# Reading the surface of a LacI family regulator

## The surface being covered

What does a small protein meet when it settles on this target, a LacI family transcriptional regulator from Saccharopolyspora? Mostly it meets a short strand near the start of the target's chain, the loops beside it, and one face of a helix much further along. The binder is a minibinder of 90 residues. Every structure and every verdict on binding here comes from a computer model's view of the interface; nothing was tested at the bench.

Target sequence: MDGCIIAHPYGSDEVLTELLHRGIPVVTIEEDPERPEFTWAVRLDYTTAVSALLDHLRDQGARDVVLLTGTEDNAWNRRTRETYLAWSQRNGRAARTDLLSEGLNTDDAAAVFRPLLASSERPDAVVVATSDFAAIAAEVAAAQKLRVPHDLMIASLTDSEHSRVSAPPITAMDLKHEGLAKRAVELMLARLAGAETPAEAAVLSPTLRLRQSTQRRPRDARPRR

Starting binder sequence: MPVTLFLHDPIDGYVYLLTPWDRDTGEVTITEFDRRANRLREQVVRVRLSDFVERDGFREVAVPLRLGDRDRTLFIRIDADGRPTELEIR

Backbone model:
């Protein structure tokens, strides 16, 4: 092998530490939050993308937005959470966050959503870290007779067939996986050819794909529920 | 932690990315890029947990693999819990 590409590293990751110690060329997709000086990386601009999603939910009338992120201490989870907290503060809203472990199966993920969506304190929007879990949230909502987007908006921080084919289709963040791979390969080729260490990580912008799960029709000034 | 192997063919400039073995699907995915880093095609190697052979402290399987005009051997290693630990190409 000529090198390794590592996705979503974090500072307790012994694999990354060992590869660097052995002098193996490494490029990362996302930065390691505990190695800011390591610039052989391609990252996403989560701050702009997550802010745009949250602004969209506010503009569609969401008052209580719950963010469900993973449990790994990587840059993706950290930046998403930080962006949501800062946005909540700027918009005068109480932050509501919870954890949804990346490794949950369908039944265990559904078990997280059921009490959240059945509660008298149900949020009117959920932002879910991955598209498969967002689709599970939509299935739980339907089983509880909640109308998406009218009673509950659902958005995903990743996009896949799950979010595209869900009923309704789910607003999702296109993470540009092919573009990330291309940039990572370009960066590794430059590194192997002896290029100087970059001053900063390469940055790509996610695309927010708006779908029916967050697009309410404008409403007359009638009471809700 | 996903560790993707990077292979560069110095003759045609093509690049191959190999993902870790997925214990749920049994797959290693190989993505081929041209010398300008354009994605060309994808191939999948499927190996079942039962195909792994015990070694000293780990399990391993060796799989023939063709990358362009080159015949290679993919070595896949897992720990006692069935988690992928290493990919190696010879």
């Amino acid at each position: 092998m000529d090198g390794c590409i590592i996705a979503h590293p974090y500072g307790s990751d012994e694999v990354l530490t060992e590869l660097l110690h052995r002098g193996i060329p490494v490029v990362t997709i996302e930065e390691d939050p505990e190695r800011p000086e390591f610039t052989w990386a391609v990252r996403l601009d989560y701050t702009t993308a997550v802010s745009a999603l949250l602004d969209h939910l506010r503009d569609q009338g969401a008052r209580d937005v719950v963010l469900l992120t993973g449990t790994e201490d990587n840059a993706w989870n950290r930046r998403t959470r930080e962006t949501y907290l800062a946005w909540s503060q700027r918009n005068g809203r109480a932050a509501r966050t919870d954890l949804l472990s990346e490794g949950l199966n369908t039944d265990d993920a559904a078990a997280v959503f059921r009490p959240l969506l059945a509660s008298s304190e149900r949020p009117d929007a959920v932002v879910v870290a991955t598209s498969d879990f967002a689709a599970i949230a939509a299935e739980v909502a339907a089983a509880q007779k909640l109308r998406v987007p009218h009673d509950l908006m659902i958005a995903s921080l990743t996009d896949s067939e799950h979010s595209r084919v869900s009923a309704p289709p789910i607003t999702a963040m296109d993470l540009k996986h092919e573009g990330l791979a291309k940039r990572a390969v370009e960066l590794m080729l430059a590194r192997l050819a002896g290029a100087e260490t970059p001053a900063e990580a390469a940055v790509l912008s996610p695309t927010l794909r708006l779908r029916q799960s967050t697009q309410r029709r404008p409403r007359d000034a009638r009471p809700r529920r | 932690m996903p560790v993707t192997l990077f292979l560069h063919d110095p003759i045609d400039g093509y690049v191959y990315l190999l993902t870790p073995w997925d214990r749920d699907t049994g797959e290693v995915t190989i993505t081929e890029f041209d010398r300008r880093a354009n994605r060309l095609r994808e191939q999948v190697v499927r190996v079942r947990l039962s195909d792994f052979v015990e070694r000293d402290g780990f399990r391993e399987v060796a799989v023939p693999l063709r990358l362009g005009d080159r015949d290679r051997t993919l070595f896949i290693r897992i720990d006692a819990d069935g988690r992928p630990t290493e990919l190696e190409i010879r």

The target's strand runs from Asp2 to Ala7, and its loop continues through His8, Pro9, Tyr10 and Asp13. The helix offers nonpolar side chains, Val185, Met188, Leu189 and Leu192, with charged neighbors Glu178, Lys182 and Glu186. The binder's first strand makes backbone hydrogen bonds to the target's strand, its second and third strands reach the helix, and a loop around binder residues 35 to 39 lies near Lys182. What does each part ask for?

## The helix side and the binder's loop

Begin with p.Phe33Tyr/p.Arg39Leu. Binder Phe33 packs against target Val185, while binder Arg39 has only light contact with target Glu178. Assess whether this pair of edits damages binding to the target.

Prediction: It doesn't; binding is stable. Tyr33 still packs on Val185, and Leu39 still grazes Glu178. Tyrosine keeps the aromatic ring, which probably explains why so little changes. The best design so far stays as it was.

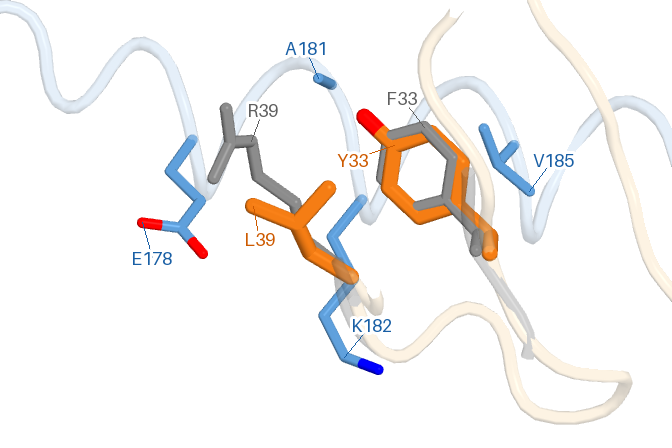
Close-up of p.Phe33Tyr/p.Arg39Leu, with the old side chains in gray, the new ones in orange and the target's Glu178, Ala181, Lys182 and Val185 in blue. Here and below, any dashes link polar atoms that lie close in one sampled model; the text follows the consensus of the predictions, so the two can differ.

Now take p.Met1Ser/p.Leu7Asn/p.Arg35Pro. Binder Met1 packs on target Ile6, Pro9 and Asp13; binder Leu7 packs on target Met1; binder Arg35 lightly meets target Leu189. After these edits, how well does this binder bind?

Prediction: Probably far less well than before. Ser1 does find hydrogen bonds, to the backbone of target Tyr10 and to Asp13, but Asn7 and Pro35 make only faint contacts. Elsewhere, Leu17 leaves Ile5 and Arg36 loses its backbone hydrogen bond to Lys182. Polar Asn7 may be a poor stand-in for leucine, though three edits together allow no firm blame. The mutant is set aside.

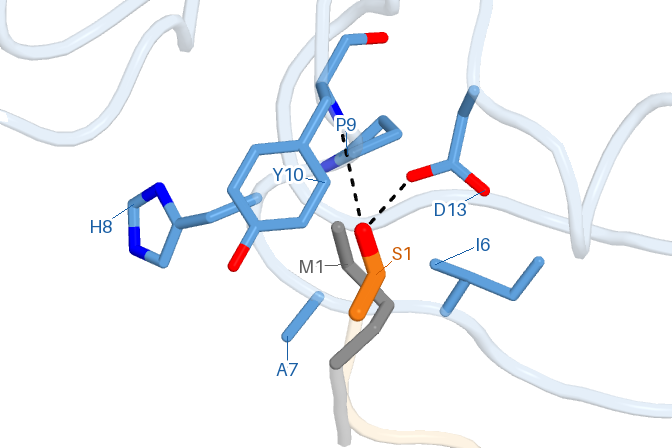
Close-up of p.Met1Ser beside the target's Ile6, Ala7, His8, Pro9, Tyr10 and Asp13.

What of p.Leu7Ser/p.Arg36Leu/p.Asn38Pro? Binder Leu7 packs on target Met1, Arg36 makes a backbone hydrogen bond to target Lys182, and Asn38 hydrogen-bonds to the same lysine through its side chain. Could you give me your best estimate of whether these edits strengthen, weaken or preserve binding to the target?

Prediction: They weaken it, by this estimate, and by a large margin. The model settles on no reliable placement, so there are no new contacts to read. One likely factor is that proline has no polar side chain to replace Asn38's hydrogen bond. The best design so far is kept.

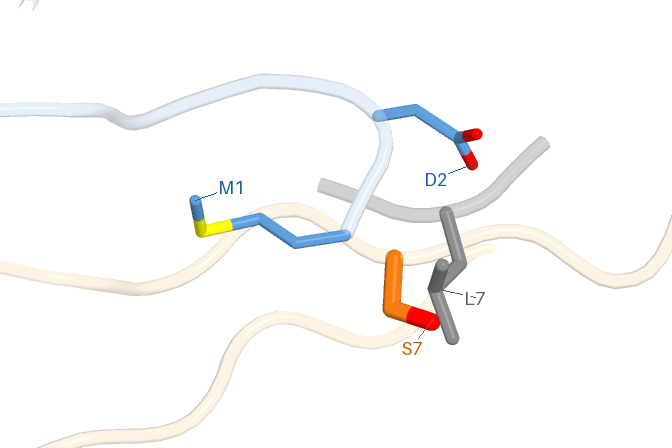
Close-up of p.Leu7Ser beside the target's Met1 and Asp2.

## The first strand

Move to the middle of the first strand, with p.Thr4Met/p.Phe6Tyr. Binder Thr4 packs on target Ile5 and shares a backbone hydrogen bond with it. Binder Phe6 makes backbone hydrogen bonds with target Asp2 and Gly3, and its ring packs on Gly3, Val185, Met188, Leu189 and Leu192. Would these edits disrupt binding to the target?

Prediction: Yes, binding is severely disrupted. No trustworthy arrangement of the complex emerges. Tyrosine's added hydroxyl is polar, and the surroundings of Phe6 are largely nonpolar, so a mismatch there is plausible; Thr4Met could also contribute. The mutant is not carried forward.

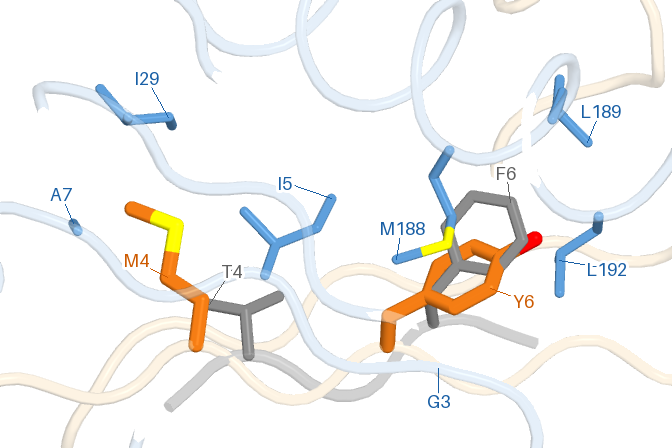
Close-up of p.Thr4Met/p.Phe6Tyr beside the target's Gly3, Ile5, Ala7, Ile29, Met188, Leu189 and Leu192.

Suppose the same ring gives way to something small and polar, in p.Phe6Asn/p.Asn38Thr. The old Phe6 spans the target's strand and helix, and the old Asn38 hydrogen-bonds to target Lys182. Assess whether the two edits damage binding to the target.

Prediction: They do; binding suffers greatly. Asn6 only brushes Asp2, and Thr38 only brushes Lys182. Binder Met1 also loses its packing on Ile6, Pro9 and Asp13. Asparagine probably cannot replace the nonpolar bulk of phenylalanine, although the change at 38 is not separated out. The earlier design remains the best.

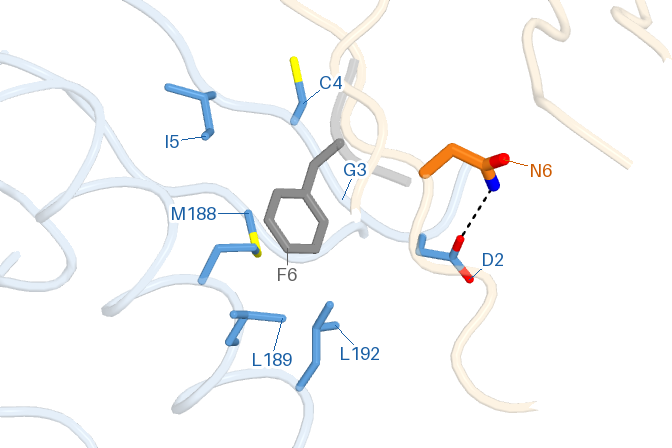
Close-up of p.Phe6Asn beside the target's Asp2, Gly3, Cys4, Ile5, Met188, Leu189 and Leu192.

Next comes p.Met1Leu/p.Leu17Arg/p.Arg35Leu. Binder Met1 packs on target Ile6, Pro9 and Asp13; Leu17, on the second strand, packs on target Ile5 and Val185; Arg35 makes slight contact with Leu189. After these edits, how well does this binder bind?

Prediction: Probably far less well than before. The computed complex is too uncertain to supply contacts. Arginine puts a charge where leucine met two nonpolar side chains, a likely but unisolated problem. The best design so far does not change.

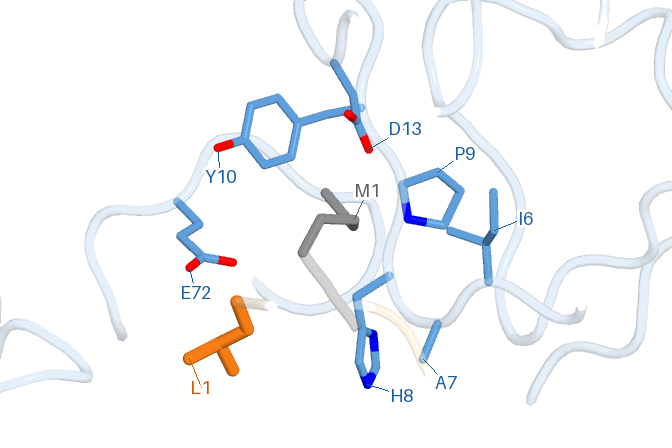
Close-up of p.Met1Leu, laid onto the earlier design's pose, beside the target's Ile6, Ala7, His8, Pro9, Tyr10, Asp13 and Glu72.

Does leucine at position 1 fare differently in p.Met1Leu/p.Leu7Thr? The old Met1 packs on the target's loop and Ile6, and the old Leu7 packs on the target's own Met1. Could you give me your best estimate of whether this strengthens, weakens or preserves binding to the target?

Prediction: Weakens, by this estimate, and strongly. Leu1 now just grazes target Val15, and Thr7 just grazes Asp2. Binder Val3, Phe6 and His8 lose packing on Cys4, Val185 and Leu189 respectively. Threonine is smaller and more polar than leucine, which may cost contact at position 7. This mutant is dropped.

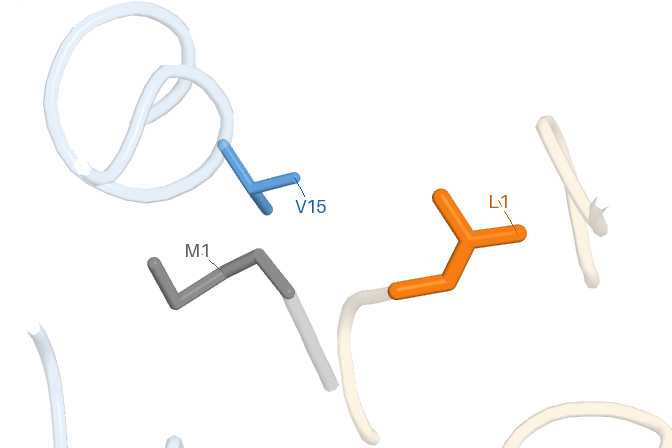
Close-up of p.Met1Leu, with the old binder laid onto the new pose, beside the target's Val15.

Consider size, with p.Pro2Trp/p.Leu5Trp/p.Phe6Tyr. Binder Pro2 lightly touches target Ile5, Ile6 and Ala7; Leu5 lightly touches Met1, Gly3 and Cys4; Phe6 has its broad contact with strand and helix. Would the three edits disrupt binding to the target?

Prediction: Yes, binding is heavily disrupted. The model cannot place this binder with confidence. Two tryptophans bring far more bulk than the residues they replace, which may not fit, but Phe6Tyr is present too. The best design so far stands.

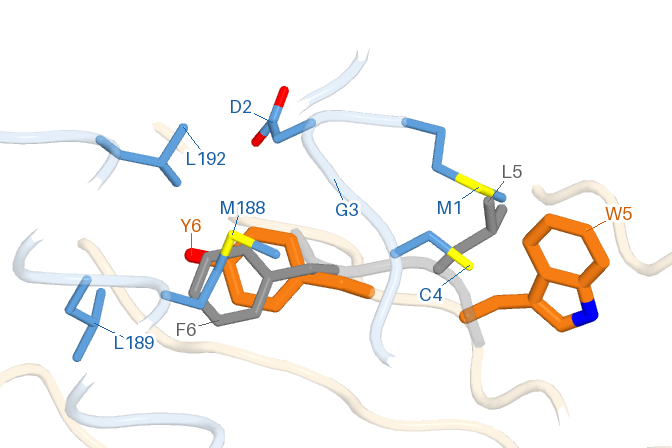
Close-up of p.Leu5Trp/p.Phe6Tyr beside the target's Met1, Asp2, Gly3, Cys4, Met188, Leu189 and Leu192.

Remove the tryptophans and ask about p.Pro2Tyr/p.Phe6Tyr. Binder Pro2 again has only marginal contact with Ile5, Ile6 and Ala7, and Phe6 again packs among Gly3 and the helix's nonpolar residues. Assess whether these edits damage binding to the target.

Prediction: They do; binding suffers badly. Once more the complex is left unresolved. Phe6Tyr has now appeared with three different sets of partners, each time with a large predicted loss, so its polar hydroxyl is a reasonable suspect, not a proven cause. Nothing is carried forward.

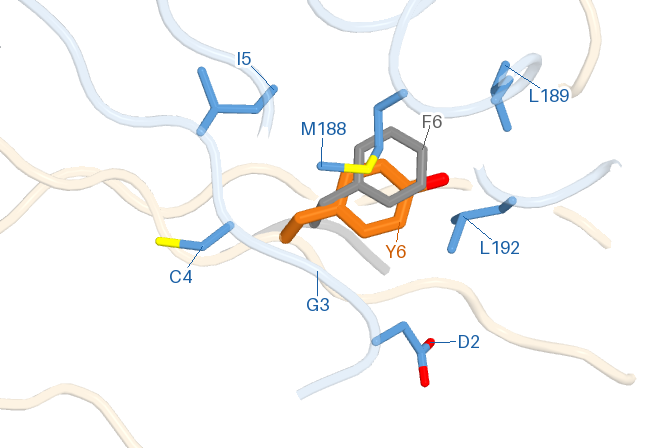
Close-up of p.Phe6Tyr beside the target's Asp2, Gly3, Cys4, Ile5, Met188, Leu189 and Leu192.

Could charge succeed here? In p.Phe6Lys/p.Phe33Leu/p.Asn38Asp, the old Phe6 packs on the nonpolar helix face, Phe33 packs on target Val185, and Asn38 hydrogen-bonds to target Lys182. After these edits, how well does this binder bind?

Prediction: Probably far less well than before. Lys6 forms a salt bridge with Asp2, and Asp38 forms one with Lys182, while Leu33 still packs on Val185. Yet the binder shifts, and its Met1 loses Ile6, Pro9 and Asp13. The new charge pairs probably do not repay the loss of Phe6's nonpolar packing. The best design so far is retained.

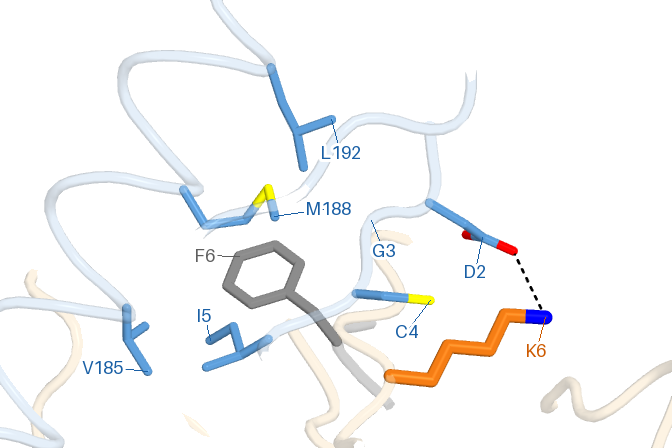
Close-up of p.Phe6Lys beside the target's Asp2, Gly3, Cys4, Ile5, Val185, Met188 and Leu192.

## Across the strands and the loop

Turn to the second strand, with p.Leu7Ile/p.Leu17Trp/p.Arg39Leu. Binder Leu7 packs on target Met1, Leu17 on Ile5 and Val185, and Arg39 lightly meets Glu178. Could you give me your best estimate of whether these edits strengthen, weaken or preserve binding to the target?

Prediction: They weaken it, by this estimate, and by a lot. Trp17 actually gains neighbors, packing on Ile5, Ile29, Ala181 and Val185. But Ile7 is left with faint contacts, and binder Thr4 trades its packing on Ile5 for a side-chain hydrogen bond to that residue's backbone. Tryptophan's extra bulk may disturb its surroundings. The mutant is discarded.

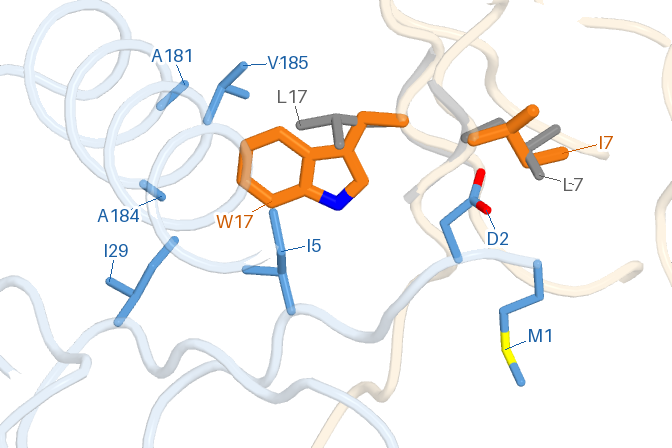
Close-up of p.Leu7Ile/p.Leu17Trp beside the target's Met1, Asp2, Ile5, Ile29, Ala181, Ala184 and Val185.

The binder's loop returns in p.Arg36Leu/p.Ala37Thr/p.Arg39Met. Arg36 makes a backbone hydrogen bond to target Lys182, Ala37 packs on Val185 and Glu186, and Arg39 sits at the fringe near Glu178. Would these edits disrupt binding to the target?

Prediction: Yes, binding is strongly disrupted. With no dependable model of the complex, the contacts cannot say which edit matters or why. The best design so far is unchanged.

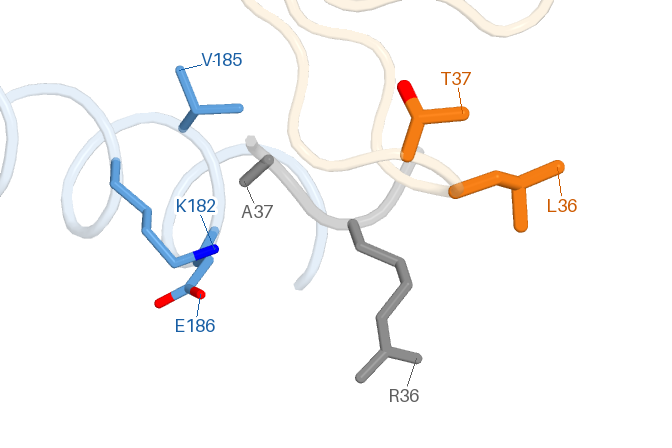
Close-up of p.Arg36Leu/p.Ala37Thr, laid onto the earlier design's pose, beside the target's Lys182, Val185 and Glu186.

What if position 6 stays nonpolar but loses its ring, as in p.Phe6Leu/p.Leu7Asn? Phe6 packs on Gly3, Val185, Met188, Leu189 and Leu192, and Leu7 packs on the target's Met1. Assess whether the pair damages binding to the target.

Prediction: It does; binding suffers greatly. Leu6 keeps the backbone hydrogen bonds with Asp2 and Gly3 but packs only on Met188. Asn7 makes faint contacts, and Val3 loses Cys4. Leucine probably lacks the reach of the aromatic ring, with Leu7Asn a possible accomplice. The mutant goes no further.

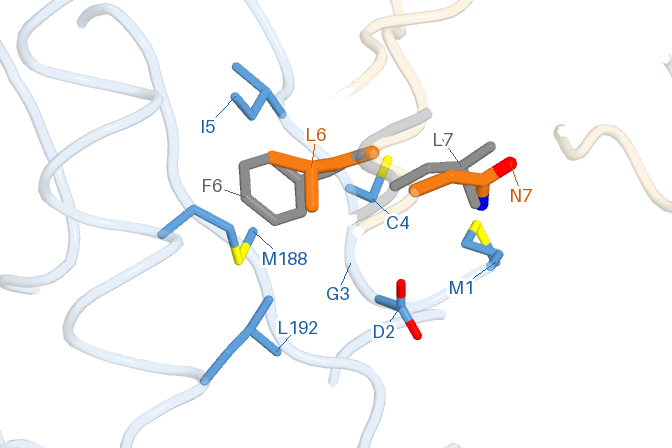
Close-up of p.Phe6Leu/p.Leu7Asn beside the target's Met1, Asp2, Gly3, Cys4, Ile5, Met188 and Leu192.

Now strip position 1 bare, in p.Met1Gly/p.His8Leu. Binder Met1 packs on Ile6, Pro9 and Asp13. Binder His8 makes a backbone hydrogen bond to target Asp2 and packs on Leu189. After these edits, how well does this binder bind?

Prediction: Probably less well than before. Leu8 keeps both of His8's contacts, and Arg39 even gains a salt bridge with Glu178. Gly1, however, has only slight contacts. Glycine offers neither nonpolar bulk nor a polar side chain, which may explain the loss. The best design so far is kept.

## The N-terminal end and its neighbors

Serine returns at position 1 in p.Met1Ser/p.Thr4Ile. The old Met1 packs on Ile6, Pro9 and Asp13, and the old Thr4 packs on Ile5 with a shared backbone hydrogen bond. Could you give me your best estimate of whether this strengthens, weakens or preserves binding to the target?

Prediction: Strengthens, by this estimate. Ser1 makes a side-chain hydrogen bond to the backbone of target His8. Ile4 keeps the backbone bond and packing at Ile5, and Arg39 gains a salt bridge with Glu178. Nonpolar isoleucine plausibly suits Ile5, though the edits are not tested apart. This mutant becomes the best design so far, and both edits are carried forward.

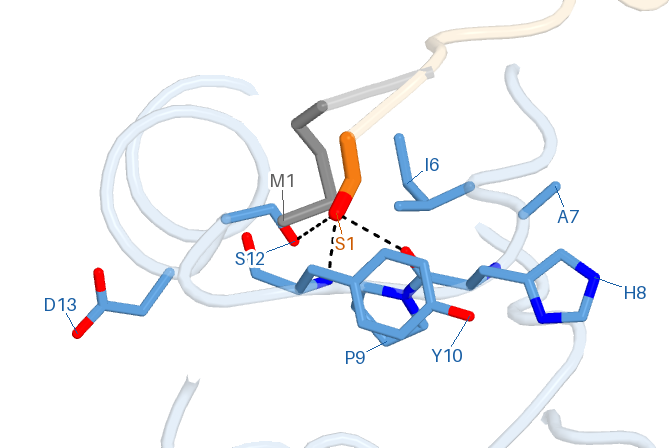
Close-up of p.Met1Ser beside the target's Ile6, Ala7, His8, Pro9, Tyr10, Ser12 and Asp13.

On this new background, try p.Phe6Pro/p.Asn38Gln. Phe6 holds its backbone hydrogen bonds and packs on Asp2, Gly3 and the helix's nonpolar residues; Asn38 hydrogen-bonds to Lys182. Would these edits disrupt binding to the target?

Prediction: Yes, binding is profoundly disrupted. The predicted complex loses its definition. Proline has no aromatic ring to fill the place of Phe6, a likely cause, though Asn38Gln is not isolated. The design with Ser1 and Ile4 remains the best.

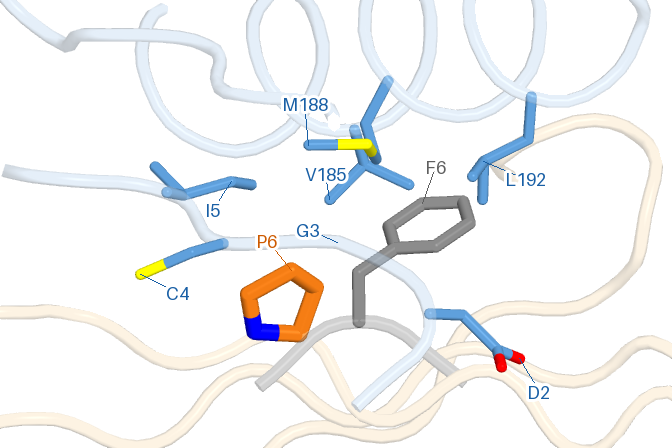
Close-up of p.Phe6Pro beside the target's Asp2, Gly3, Cys4, Ile5, Val185, Met188 and Leu192.

Consider p.Pro2Ile/p.Leu5Val/p.Arg35Ala. In the current best, binder Pro2 shares a backbone hydrogen bond with target Ala7, Leu5 packs on target Met1, and Arg35 lightly meets Leu189. Assess whether the three edits damage binding to the target.

Prediction: They don't; binding improves. Ile2 keeps the bond with Ala7, Val5 still packs on Met1, and Ala35 still skims Leu189. Ser1 even loses its hydrogen bond to the backbone of His8. The listed contacts therefore do not explain the gain. All three edits are carried forward in the new best design so far.

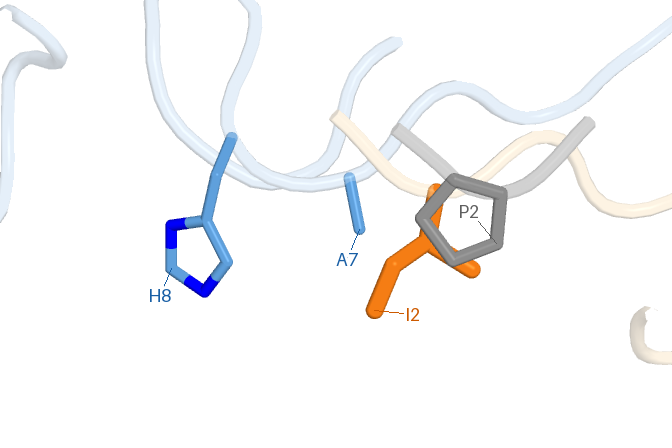
Close-up of p.Pro2Ile beside the target's Ala7 and His8.

One more question joins both ends of the interface: p.Ser1Gly/p.His8Tyr/p.Ala37Glu. Ser1 now hydrogen-bonds to target Asp13 through both backbone and side chain. His8 bonds to Asp2 through its backbone and packs on Leu189. Ala37 makes a backbone hydrogen bond to Lys182 and packs on Val185 and Glu186. After these edits, how well does this binder bind?

Prediction: Probably far less well than before. Gly1 shares a backbone hydrogen bond with target His8 instead, and Tyr8 keeps His8's contacts. Glu37 has no lasting contact, and Arg36 loses its backbone bond to Lys182. Placing a negative charge near Glu186 may be unfavorable, but the edits are not separated. The best design so far stays.

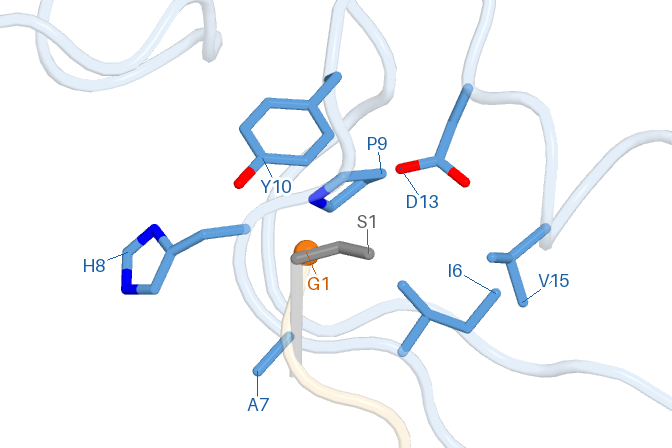
Close-up of p.Ser1Gly beside the target's Ile6, Ala7, His8, Pro9, Tyr10, Asp13 and Val15.

The overall best is therefore the design carrying Ser1, Ile2, Ile4, Val5 and Ala35, predicted to bind far better than the start.

Final binder sequence: SIVIVFLHDPIDGYVYLLTPWDRDTGEVTITEFDARANRLREQVVRVRLSDFVERDGFREVAVPLRLGDRDRTLFIRIDADGRPTELEIR

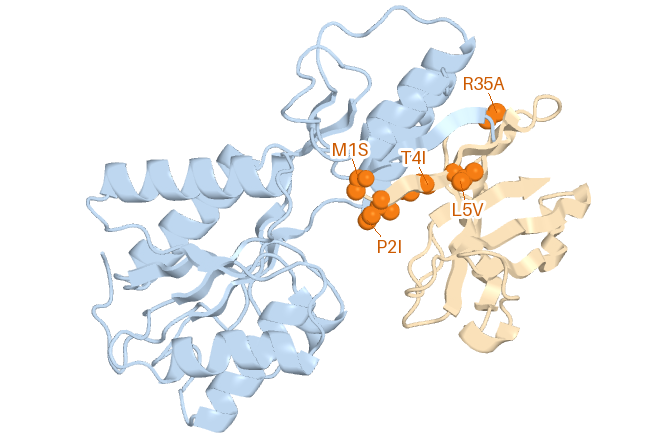
The whole final complex, with the target in pale blue, the binder in pale orange, and the side chains that differ from the start as orange spheres.

## What this target wants from a binder

What do the predictions favor? Above all, phenylalanine at binder position 6, where an aromatic, nonpolar side chain meets the target's strand and helix together. Tyrosine, asparagine, lysine, leucine and proline there all accompany large losses, though never alone. Beside it, leucine at 7 looks worth keeping, since every set that replaces it does far worse, again with other edits present.

Along the rest of the first strand, the favored set has isoleucine at 2 and 4 and valine at 5. Tryptophan at 2 and 5, or tyrosine at 2, appears only in failing sets that also change Phe6. At position 1, serine features in the improved design, while glycine and leucine appear only in losing sets. Serine does not rescue every combination.

Facing the helix, nonpolar leucine at 17 is favored over arginine or tryptophan, with the same caution about partners. Position 33 seems to accept phenylalanine or tyrosine. Near Lys182, Asn38 and small Ala37 are best left in place for now; even a salt bridge from Asp38 did not save its mutant. Positions 35 and 39 look more forgiving: alanine at 35 belongs to the best design, and leucine at 39 is tolerated alongside Tyr33.

The predictions advise against placing polar or charged groups where Phe6 sits, and against trusting a new hydrogen bond or salt bridge to repay lost nonpolar packing. Which single edits matter most remains open, and so does whether any of these designs binds at all.